The starting design was an antibody Fv set against a largely helical face of a thioesterase superfamily protein from Anaeromyxobacter.

Target: MAFRIRQPVRHPDVDRAGIVYFPRFYDFFHRALEDFFTAEVGIPFWDLGDQLKVALPVVRIETDFEKPLQHGDAVTIQLTTLHIGAHSISIRYDVFRPNEADAAASSTIVLCCIEVPAWKKAPIPPEIRAAFEKHRV

Starting design: VH: QVQLVQSGAEVKKPGSSVKVSCKASGYNFAGGWMHWVRQAPGQGLEWIGVIKAEYEVEAYNQKFKGRATITADKSTSTAYMELSSLRSEDTAVYYCARMSVSYGSKSMIFDVWGQGTLVTVSS VL: QIQLTQSPSSLSASVGDRVTITCSASSSVSYVYWYQQKPGKAPKAWIYKTSNLESGVPSRFSGSGSGTDYTLTISSLQPEDFATYYCQQYSNGQATFGGGTKVEIK

Here is the predicted structure of the unmutated complex.
């Protein structure tokens, strides 16, 4: 199943034309990821280093922008899991404008699991793996 | 001072629905996480679900999936829990509880609880 | 969904006794949280992240454990400690509570 958040588009998110400035999409995706960790993993994203001795840096992003988002919209950010490897998670984000079935934007973001402080590839902890497996497509 | 104030006790017939409210004050309600927990007479605590009001993030105990609906109104700082198709075994005290993720300890504990709302389901 | 089994379900003890309550998880969890509840009252946050006392909790309380096995210990029981104690975990989108341990006056 997909994990969803509802993200309001606010005045600071838009450019002169009233359209969401493209780097703001990645802030929306990261907010969805933070809430996913709290709600689905049960470990706050910012506490992974302390609790599990891991970090999940982004190593690849690929995004398609299909439709603009405007100030005053409340969009749905949908998170699904495309793939889980031994050390990596491929996450799909889809952005839906209100009452629309087709995504306004889609992004694939790959995280790599790194042991900290050594900064070395590590297996994905079971708690993290279980949550992302639940949302696999 | 953080407070959670719940709506008053209710008596319901089997098959009906109940909607309990929880008004929050003294903290940033929209950015917080609100849980619902019930306790049948003489029994333990049973988790129902959680909401984060700002982004409408929700999770539910599978036992209540399809019967429980948790909502929030940011403008009034009020969370709601609705339970449908009531049965006598739904008789319980229903609590709202704040989860304190925003503290420096990064804790997932339920640190502030409402006073509880008794829901009695009887013929 | 992870099941938490508390032992014992109830116990009788005297003031000054050492009391140990166990919480056993059906599969490994990262942390356990503890709550104290007195009759007619809402639960109170007591111990977070397995071993950290909430503000105002007396130092005679301690928590420990890892994996599937967790404990709450009261080193010298006091009159105000007679209550029911619940363990709790949150993982994989689900919170679960132990069945509770009632600590009563002997």
């Amino acid at each position: 199943m997909a994990f969803r958040i509802r993200q309001p588009v606010r005045h600071p998110d838009v450019d002169r034309a009233g359209i969401v400035y493209f780097p703001r999409f990645y802030d929306f995706f990261h907010r969805a990821l933070e809430d996913f960790f709290t709600a689905e993993v049960g470990i706050p994203f910012w506490d992974l280093g302390d609790q599990l001795k891991v970090a999940l840096p982004v190593v690849r992003i690929e995004t398609d922008f299909e439709k603009p988002l405007q100030h005053g919209d409340a969009v749905t950010i949908q998170l699904t899991t495309l793939h889980i490897g031994a050390h990596s998670i491929s996450i799909r984000y889809d952005v839906f404008r209100p009452n629309e079935a087709d995504a306004a934007a889609s992004s694939t973001i790959v995280l790599c699991c790194i042991e900290v402080p050594a900064w070395k590839k590590a297996p994905i902890p079971p708690e993290i793996r279980a949550a992302f497996e639940k949302h696999r497509v | 001072q953080v407070q959670l104030v719940q709506s008053g006790a209710e008596v319901k017939k089997p098959g009906s629905s109940v909607k309990v409210s929880c008004k929050a004050s003294g903290y940033n309600f929209a950015g917080g996480w609100m849980h619902w927990v019930r306790q049948a007479p003489g029994q333990g605590l049973e988790w129902i679900g959680v909401i984060k009001a700002e982004y409408e993030v929700e999770a539910y105990n599978q036992k209540f999936k399809g019967r429980a609906t948790i909502t929030a109104d940011k403008s009034t700082s009020t969370a709601y829990m609705e339970l449908s198709s009531l049965r006598s075994e739904d008789t319980a005290v229903y609590y709202c509880a704040r989860m304190s993720v925003s503290y420096g300890s990064k804790s997932m504990i339920f640190d502030v609880w409402g006073q509880g709302t008794l829901v009695t389901v009887s013929s | 969904q992870i099941q938490l089994t508390q032992s014992p379900s109830s116990l009788s003890a005297s003031v000054g006794d050492r009391v140990t309550i166990t919480c056993s998880a059906s599969s490994s969890v990262s942390y356990v949280y503890w709550y104290q509840q007195k009759p007619g009252k809402a639960p109170k946050a007591w111990i977070y992240k397995t071993s950290n006392l909430e503000s105002g909790v007396p130092s005679r309380f301690s928590g420990s454990g890892s994996g599937t096995d967790y404990t709450l210990t009261i080193s010298s029981l006091q009159p105000e400690d007679f209550a029911t104690y619940y363990c709790q975990q949150y993982s994989n989108g689900q919170a679960t509570f132990g069945g509770g341990t009632k600590v009563e006056i002997k």

All structures and binding effects here were computed, not measured. Numbering is sequential along each chain, and residues without a heavy-chain or light-chain label are the target's.

Heavy-chain Trp33 lay against Asp35, Thr38 and Ala39, and heavy-chain Lys52 formed a salt bridge with Asp35. CDR-H2 followed the target strand around Arg6, CDR-H3 covered Pro44 and Trp46, and CDR-L3 hydrogen-bonded to the backbone of Ala39 and Glu40. Each candidate was made from, and compared with, the best design so far, called the reference.

The first candidate combined heavy-chain Val57→Ala with light-chain Tyr90→Val and Asn92→Ser, and predicted affinity weakened sharply. The original valine had touched Phe3, Ile5 and Asp35, while the tyrosine and asparagine had bonded to the backbone of Ala39 and Glu40, respectively. No reliable pose emerged. Smaller side chains may have left gaps, but no single mutation could be blamed.

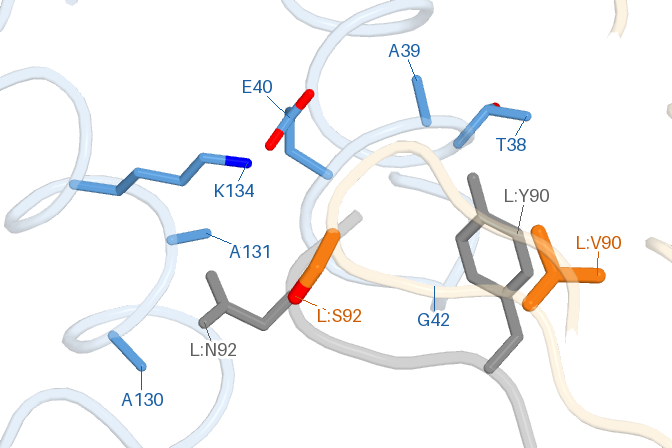
Light-chain Asn92→Ser and Tyr90→Val near Ala39, Glu40 and Gly42, with old side chains gray, new ones orange and target residues blue. The close-ups each come from a single predicted structure, whose polar contacts are dashed; a bond that most other predictions lack is treated as absent in the text.

The candidate with heavy-chain Tyr55→Leu and light-chain Tyr90→Phe and Asn92→Asp was predicted to bind far worse. Heavy-chain Tyr55 had rested on Ile5, Gln7 and Pro8 and hydrogen-bonded to Arg31. Phenylalanine lacks the hydroxyl that light-chain Tyr90 offered Ala39, a possible cost, although the complex was too uncertain to show new contacts.

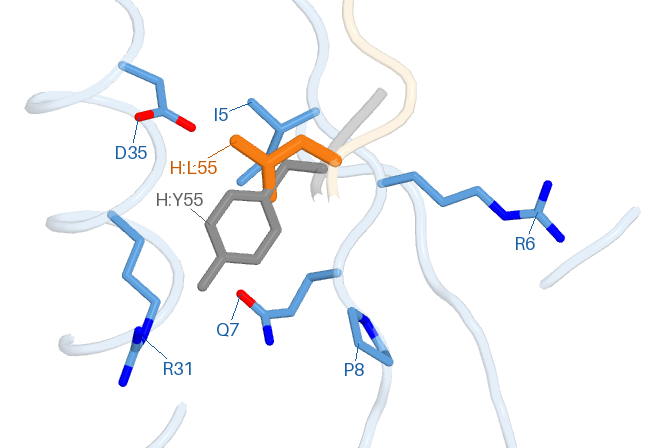
Heavy-chain Tyr55→Leu, overlaid on the reference pose, near Ile5, Gln7 and Pro8.

With heavy-chain Glu54→Trp alone, modelled engagement was severely impaired. The glutamate had formed a salt bridge with Arg10, and the variant could not be placed with confidence. Lost charge pairing, the bulk of the indole, or both may have been responsible.

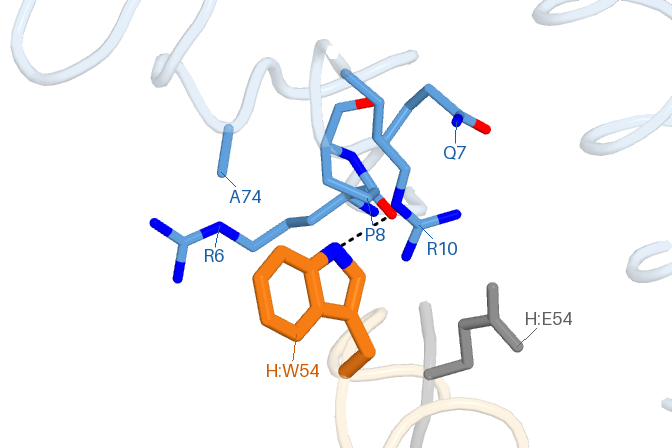
Heavy-chain Glu54→Trp near Pro8 and Arg10.

Incorporating heavy-chain Tyr55→Asn boosted predicted affinity. Asparagine kept the Ile5 contact and the main-chain hydrogen bond with Arg6, gave up Gln7, Pro8 and Arg31, and bonded to Asp35. Elsewhere, heavy-chain Val101 left Pro44. A compact amide apparently suited this partly polar spot, at least in this background. The candidate became the reference.

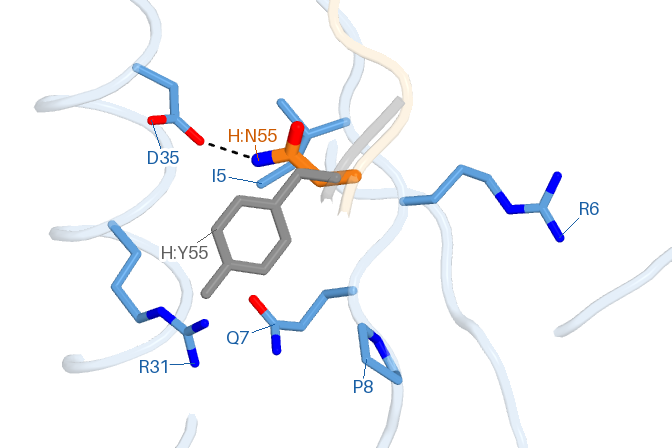
Heavy-chain Tyr55→Asn near Ile5, Arg6 and Asp35.

For heavy-chain Val57→Asn and Met108→Tyr, the predicted outcome was a large loss of affinity. Valine had sat against Phe3 and Ile5, and methionine against Thr38, Gly42 and Pro44. No dependable pose remained. A polar amide on a hydrophobic patch and a rigid ring replacing a flexible chain were both plausible causes.

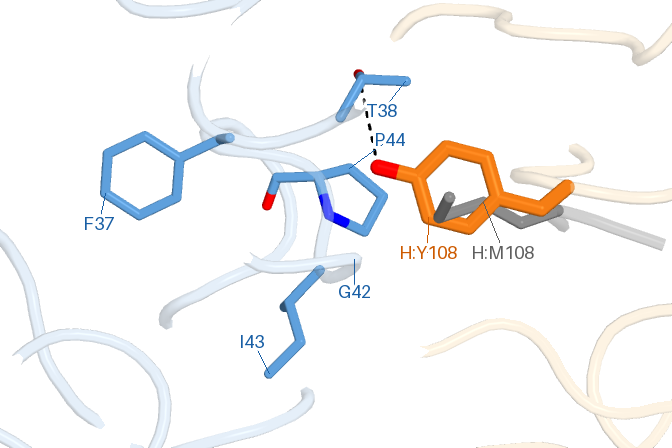
Heavy-chain Met108→Tyr near Thr38, Gly42 and Pro44.

The light-chain Asn92→Trp variant showed reduced binding in the model. Its main-chain hydrogen bond moved from Glu40 to Val41, and the ring reached Pro126, Glu127 and Ala130. CDR-H3 gained packing too, but light-chain Ser30 lost its bond to Glu127 and light-chain Tyr90 its packing on Ala39. Accommodating the indole may have disturbed these neighbours.

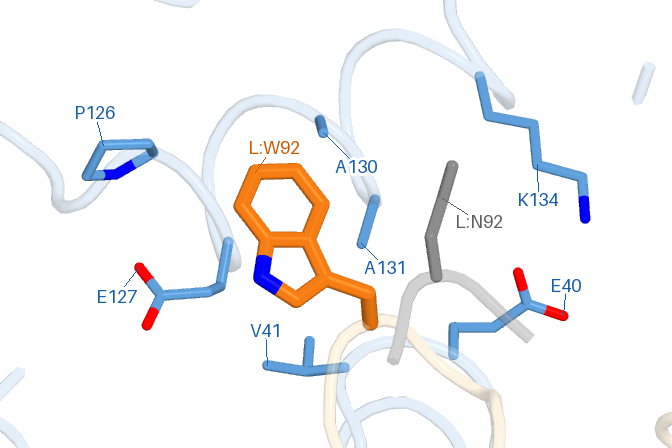
Light-chain Asn92→Trp near Val41, Pro126, Glu127 and Ala130.

Light-chain Ser91→Asn left predicted affinity about as it was. Serine had only grazed Glu40 and Val41, and asparagine only grazed Val41 and Glu127, so neither polar side chain seemed to contribute much. The reference stood.

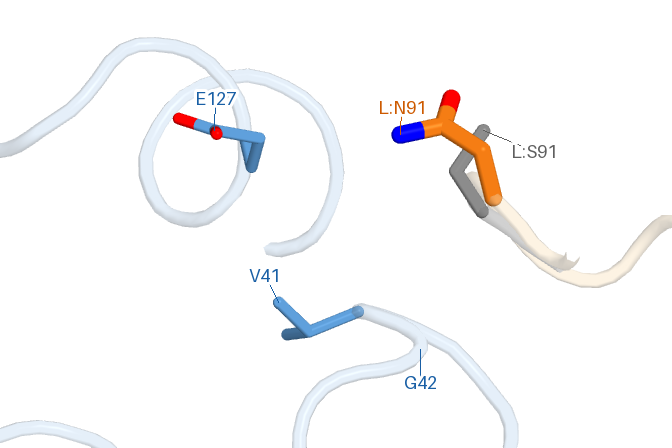
Light-chain Ser91→Asn near Val41, Gly42 and Glu127.

A candidate joining heavy-chain Asn55→Tyr to light-chain Tyr90→Ile and Asn92→Ala was expected to bind far worse. It had no trustworthy pose. Because the starting design had accommodated heavy-chain Tyr55, suspicion fell mainly on the light-chain pair, particularly the loss of the tyrosine's contacts with Ala39 and Gly42.

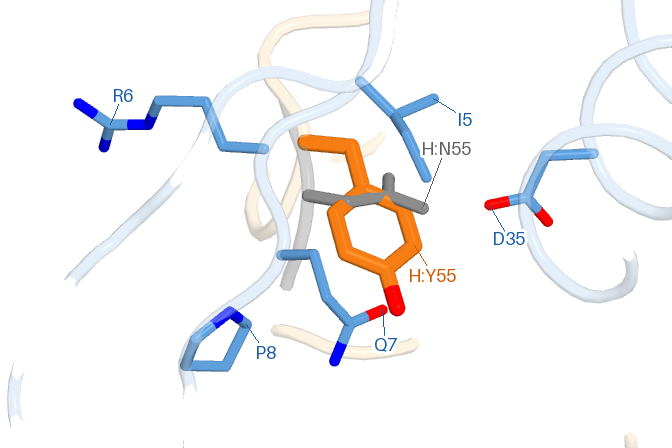
Heavy-chain Asn55→Tyr near Ile5, Arg6 and Asp35.

When the binder took on heavy-chain Trp33→Thr and Glu54→Gln with light-chain Asn92→Tyr, computed engagement was greatly impaired. The mutations removed the ring covering Asp35, Thr38 and Ala39, neutralized a glutamate then paired with Arg31, and added bulk near Glu40. Without a credible pose, their effects could not be separated.

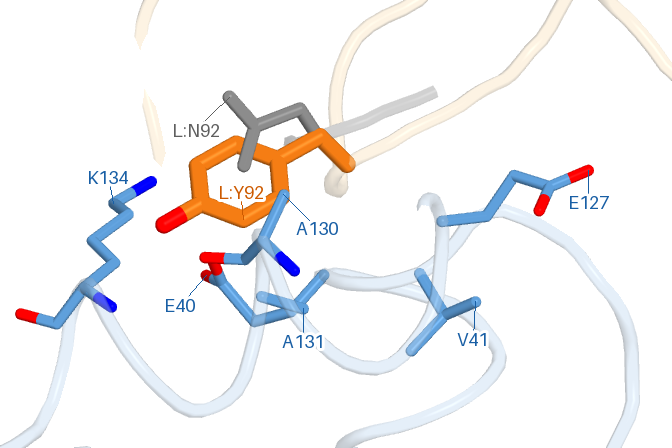
Light-chain Asn92→Tyr, overlaid on the reference pose, near Glu40, Val41 and Ala130.

Incorporating light-chain Ser30→Thr did not appreciably alter predicted affinity. Threonine lost the packing against Gln51 but kept the Ile43 contact and the hydrogen bond to Glu127, consistent with its retained hydroxyl. It was not carried forward.

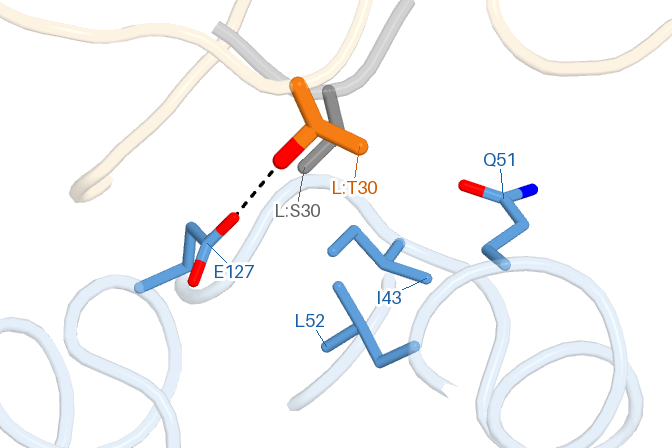
Light-chain Ser30→Thr near Ile43, Gln51 and Glu127.

For heavy-chain Ile109→Leu with light-chain Val32→Leu and Ser91→Leu, the prediction was a gain of affinity. Light-chain Leu91 settled against Ile43 and Glu127, while the other two positions had no persistent target contact before or after. Light-chain Asn92 added a main-chain bond with Val41, light-chain Ser30 switched its bond from Glu127 to Gln51, and heavy-chain Val101 regained Pro44. Nonpolar packing beside Ile43 was a plausible explanation, though no mutation was isolated. All three entered the reference.

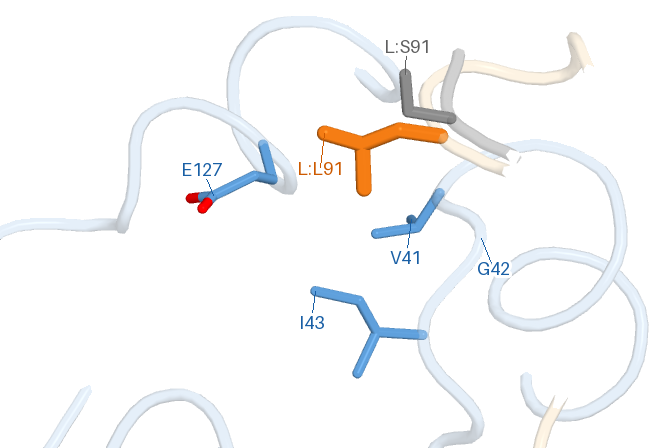
Light-chain Ser91→Leu near Val41, Ile43 and Glu127.

The variant with heavy-chain Glu58→Ile and Ser100→Asp showed improved predicted binding. Neither position held a steady target contact in either form, so direct contacts did not explain the result. Heavy-chain Glu54 regained its salt bridge with Arg10, and heavy-chain Asn55 traded its Asp35 bond for one to the Arg6 backbone, perhaps through loop adjustment. Both mutations were carried forward.

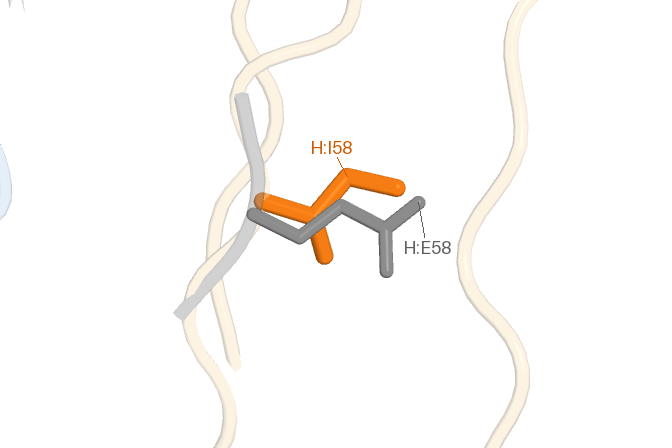
Heavy-chain Glu58→Ile, with no target residue near enough to draw.

Heavy-chain Tyr103→Arg with light-chain Ser30→Thr left modelled affinity roughly level. Arginine merely brushed Trp46, against which the tyrosine had packed. Threonine kept the Gln51 hydrogen bond and exchanged Ile43 for contacts with Gln51, Leu52 and Glu127. The changes may have been minor or offsetting, and the reference was retained.

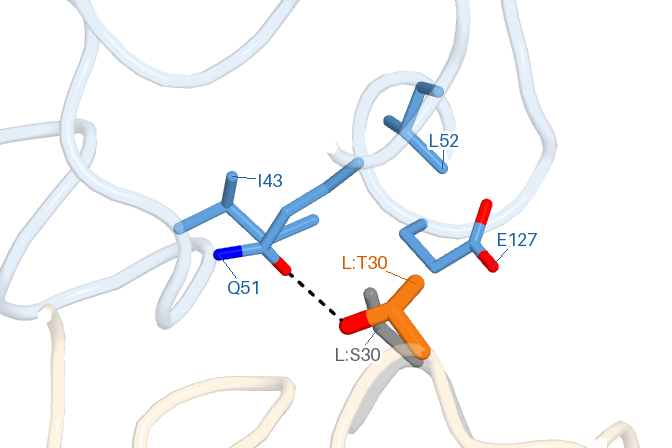
Light-chain Ser30→Thr near Gln51, Leu52 and Glu127.

The candidate with heavy-chain Asn55→Tyr and light-chain Asn92→Gly was predicted to bind about equally. Tyrosine spread over Ile5, Gln7, Pro8 and Arg31 and preserved the main-chain bond with Arg6. Glycine bonded to Val41 but not Glu40, and light-chain Tyr90 lost its hold on Ala39 and Gly42. Broader packing at one site may have balanced losses at the other. Neither mutation was kept.

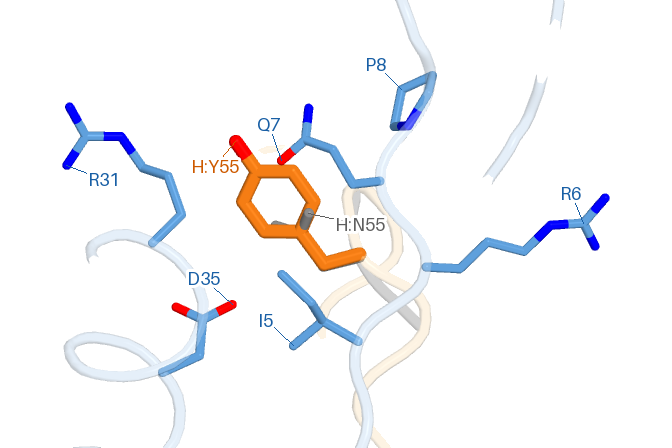
Heavy-chain Asn55→Tyr near Ile5, Gln7, Pro8 and Arg31.

With heavy-chain Ser102→Gly and light-chain Asn92→Leu, expected engagement was preserved. Serine and glycine both just skimmed Trp46. Leucine kept the Val41 bond and lost the Glu40 bond, possibly compensating through contact with Ala130 and Ala131. The reference did not change.

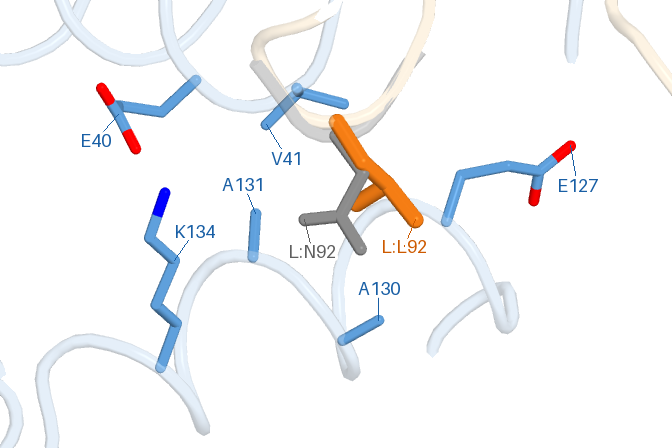
Light-chain Asn92→Leu near Val41, Ala130 and Ala131.

Incorporating heavy-chain Tyr103→Ala and light-chain Ser30→Asp made little difference to computed affinity. Alanine surrendered most of the Trp46 contact, and aspartate lay against Gln51 without its predecessor's hydrogen bond, close to the like charge of Glu127. The contacts did not explain this tolerance, and the pair was set aside.

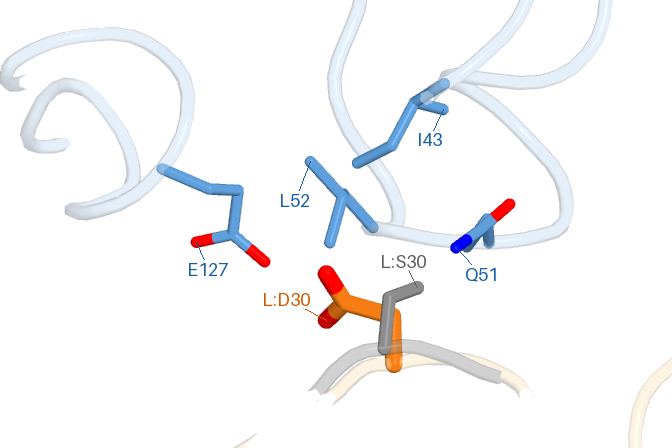
Light-chain Ser30→Asp near Ile43, Gln51 and Glu127.

For heavy-chain Ser107→Asn with light-chain Ser30→Gly and Gly93→Ala, the predicted outcome was essentially no change in affinity. Asparagine kept the Asp47 hydrogen bond, lost the one to Gln51 and touched Pro44. The new glycine scarcely reached Gln51, while alanine added packing on Glu40 and a main-chain bond with Ala39. The Arg10 salt bridge disappeared. Gains and losses may have cancelled, and the reference stayed.

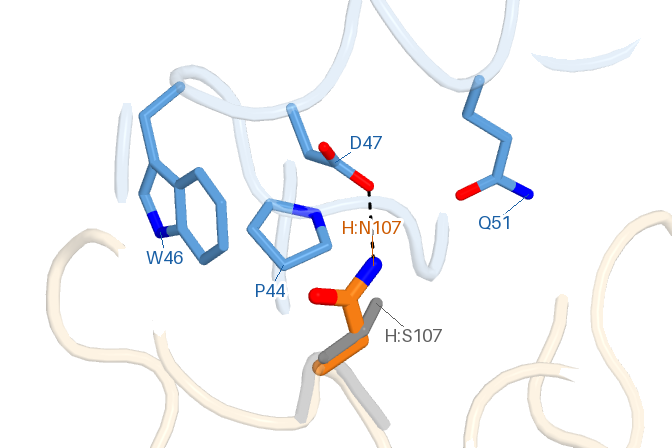
Heavy-chain Ser107→Asn near Pro44, Asp47 and Gln51.

The best design overall carried heavy-chain Tyr55→Asn, Glu58→Ile, Ser100→Asp and Ile109→Leu, with light-chain Val32→Leu and Ser91→Leu. It was predicted to bind far better than the start, through a confidently modelled interface.

Final design: VH: QVQLVQSGAEVKKPGSSVKVSCKASGYNFAGGWMHWVRQAPGQGLEWIGVIKAENEVIAYNQKFKGRATITADKSTSTAYMELSSLRSEDTAVYYCARMDVSYGSKSMLFDVWGQGTLVTVSS VL: QIQLTQSPSSLSASVGDRVTITCSASSSVSYLYWYQQKPGKAPKAWIYKTSNLESGVPSRFSGSGSGTDYTLTISSLQPEDFATYYCQQYLNGQATFGGGTKVEIK

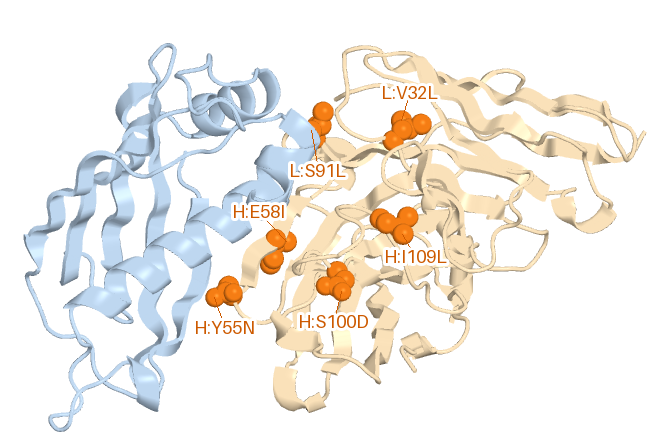
The final complex, with the target pale blue, the binder pale orange and side chains that differ from the start as orange spheres.

Along the target strand, the predictions favored a carboxylate at heavy-chain 54 for the nearby arginines, a small hydrophobe at heavy-chain 57 for Phe3 and Ile5, and asparagine at heavy-chain 55, though tyrosine was tolerated. From Asp35 to Pro44, they favored keeping heavy-chain Trp33 and Met108 and light-chain Tyr90, and adding nonpolar bulk at light-chain 91, all judged from combined mutations. Heavy-chain Lys52 paired with Asp35 but was never varied. The favored design also included mutations outside the contact surface.

Light-chain 30 and heavy-chain 103 accepted varied chemistry. Light-chain 92 bonded through its backbone and tolerated glycine or leucine in combinations. The predictions argued against tryptophan there or at heavy-chain 54, and against the combinations that replaced light-chain Tyr90 and Asn92 together or heavy-chain Val57 and Met108 together.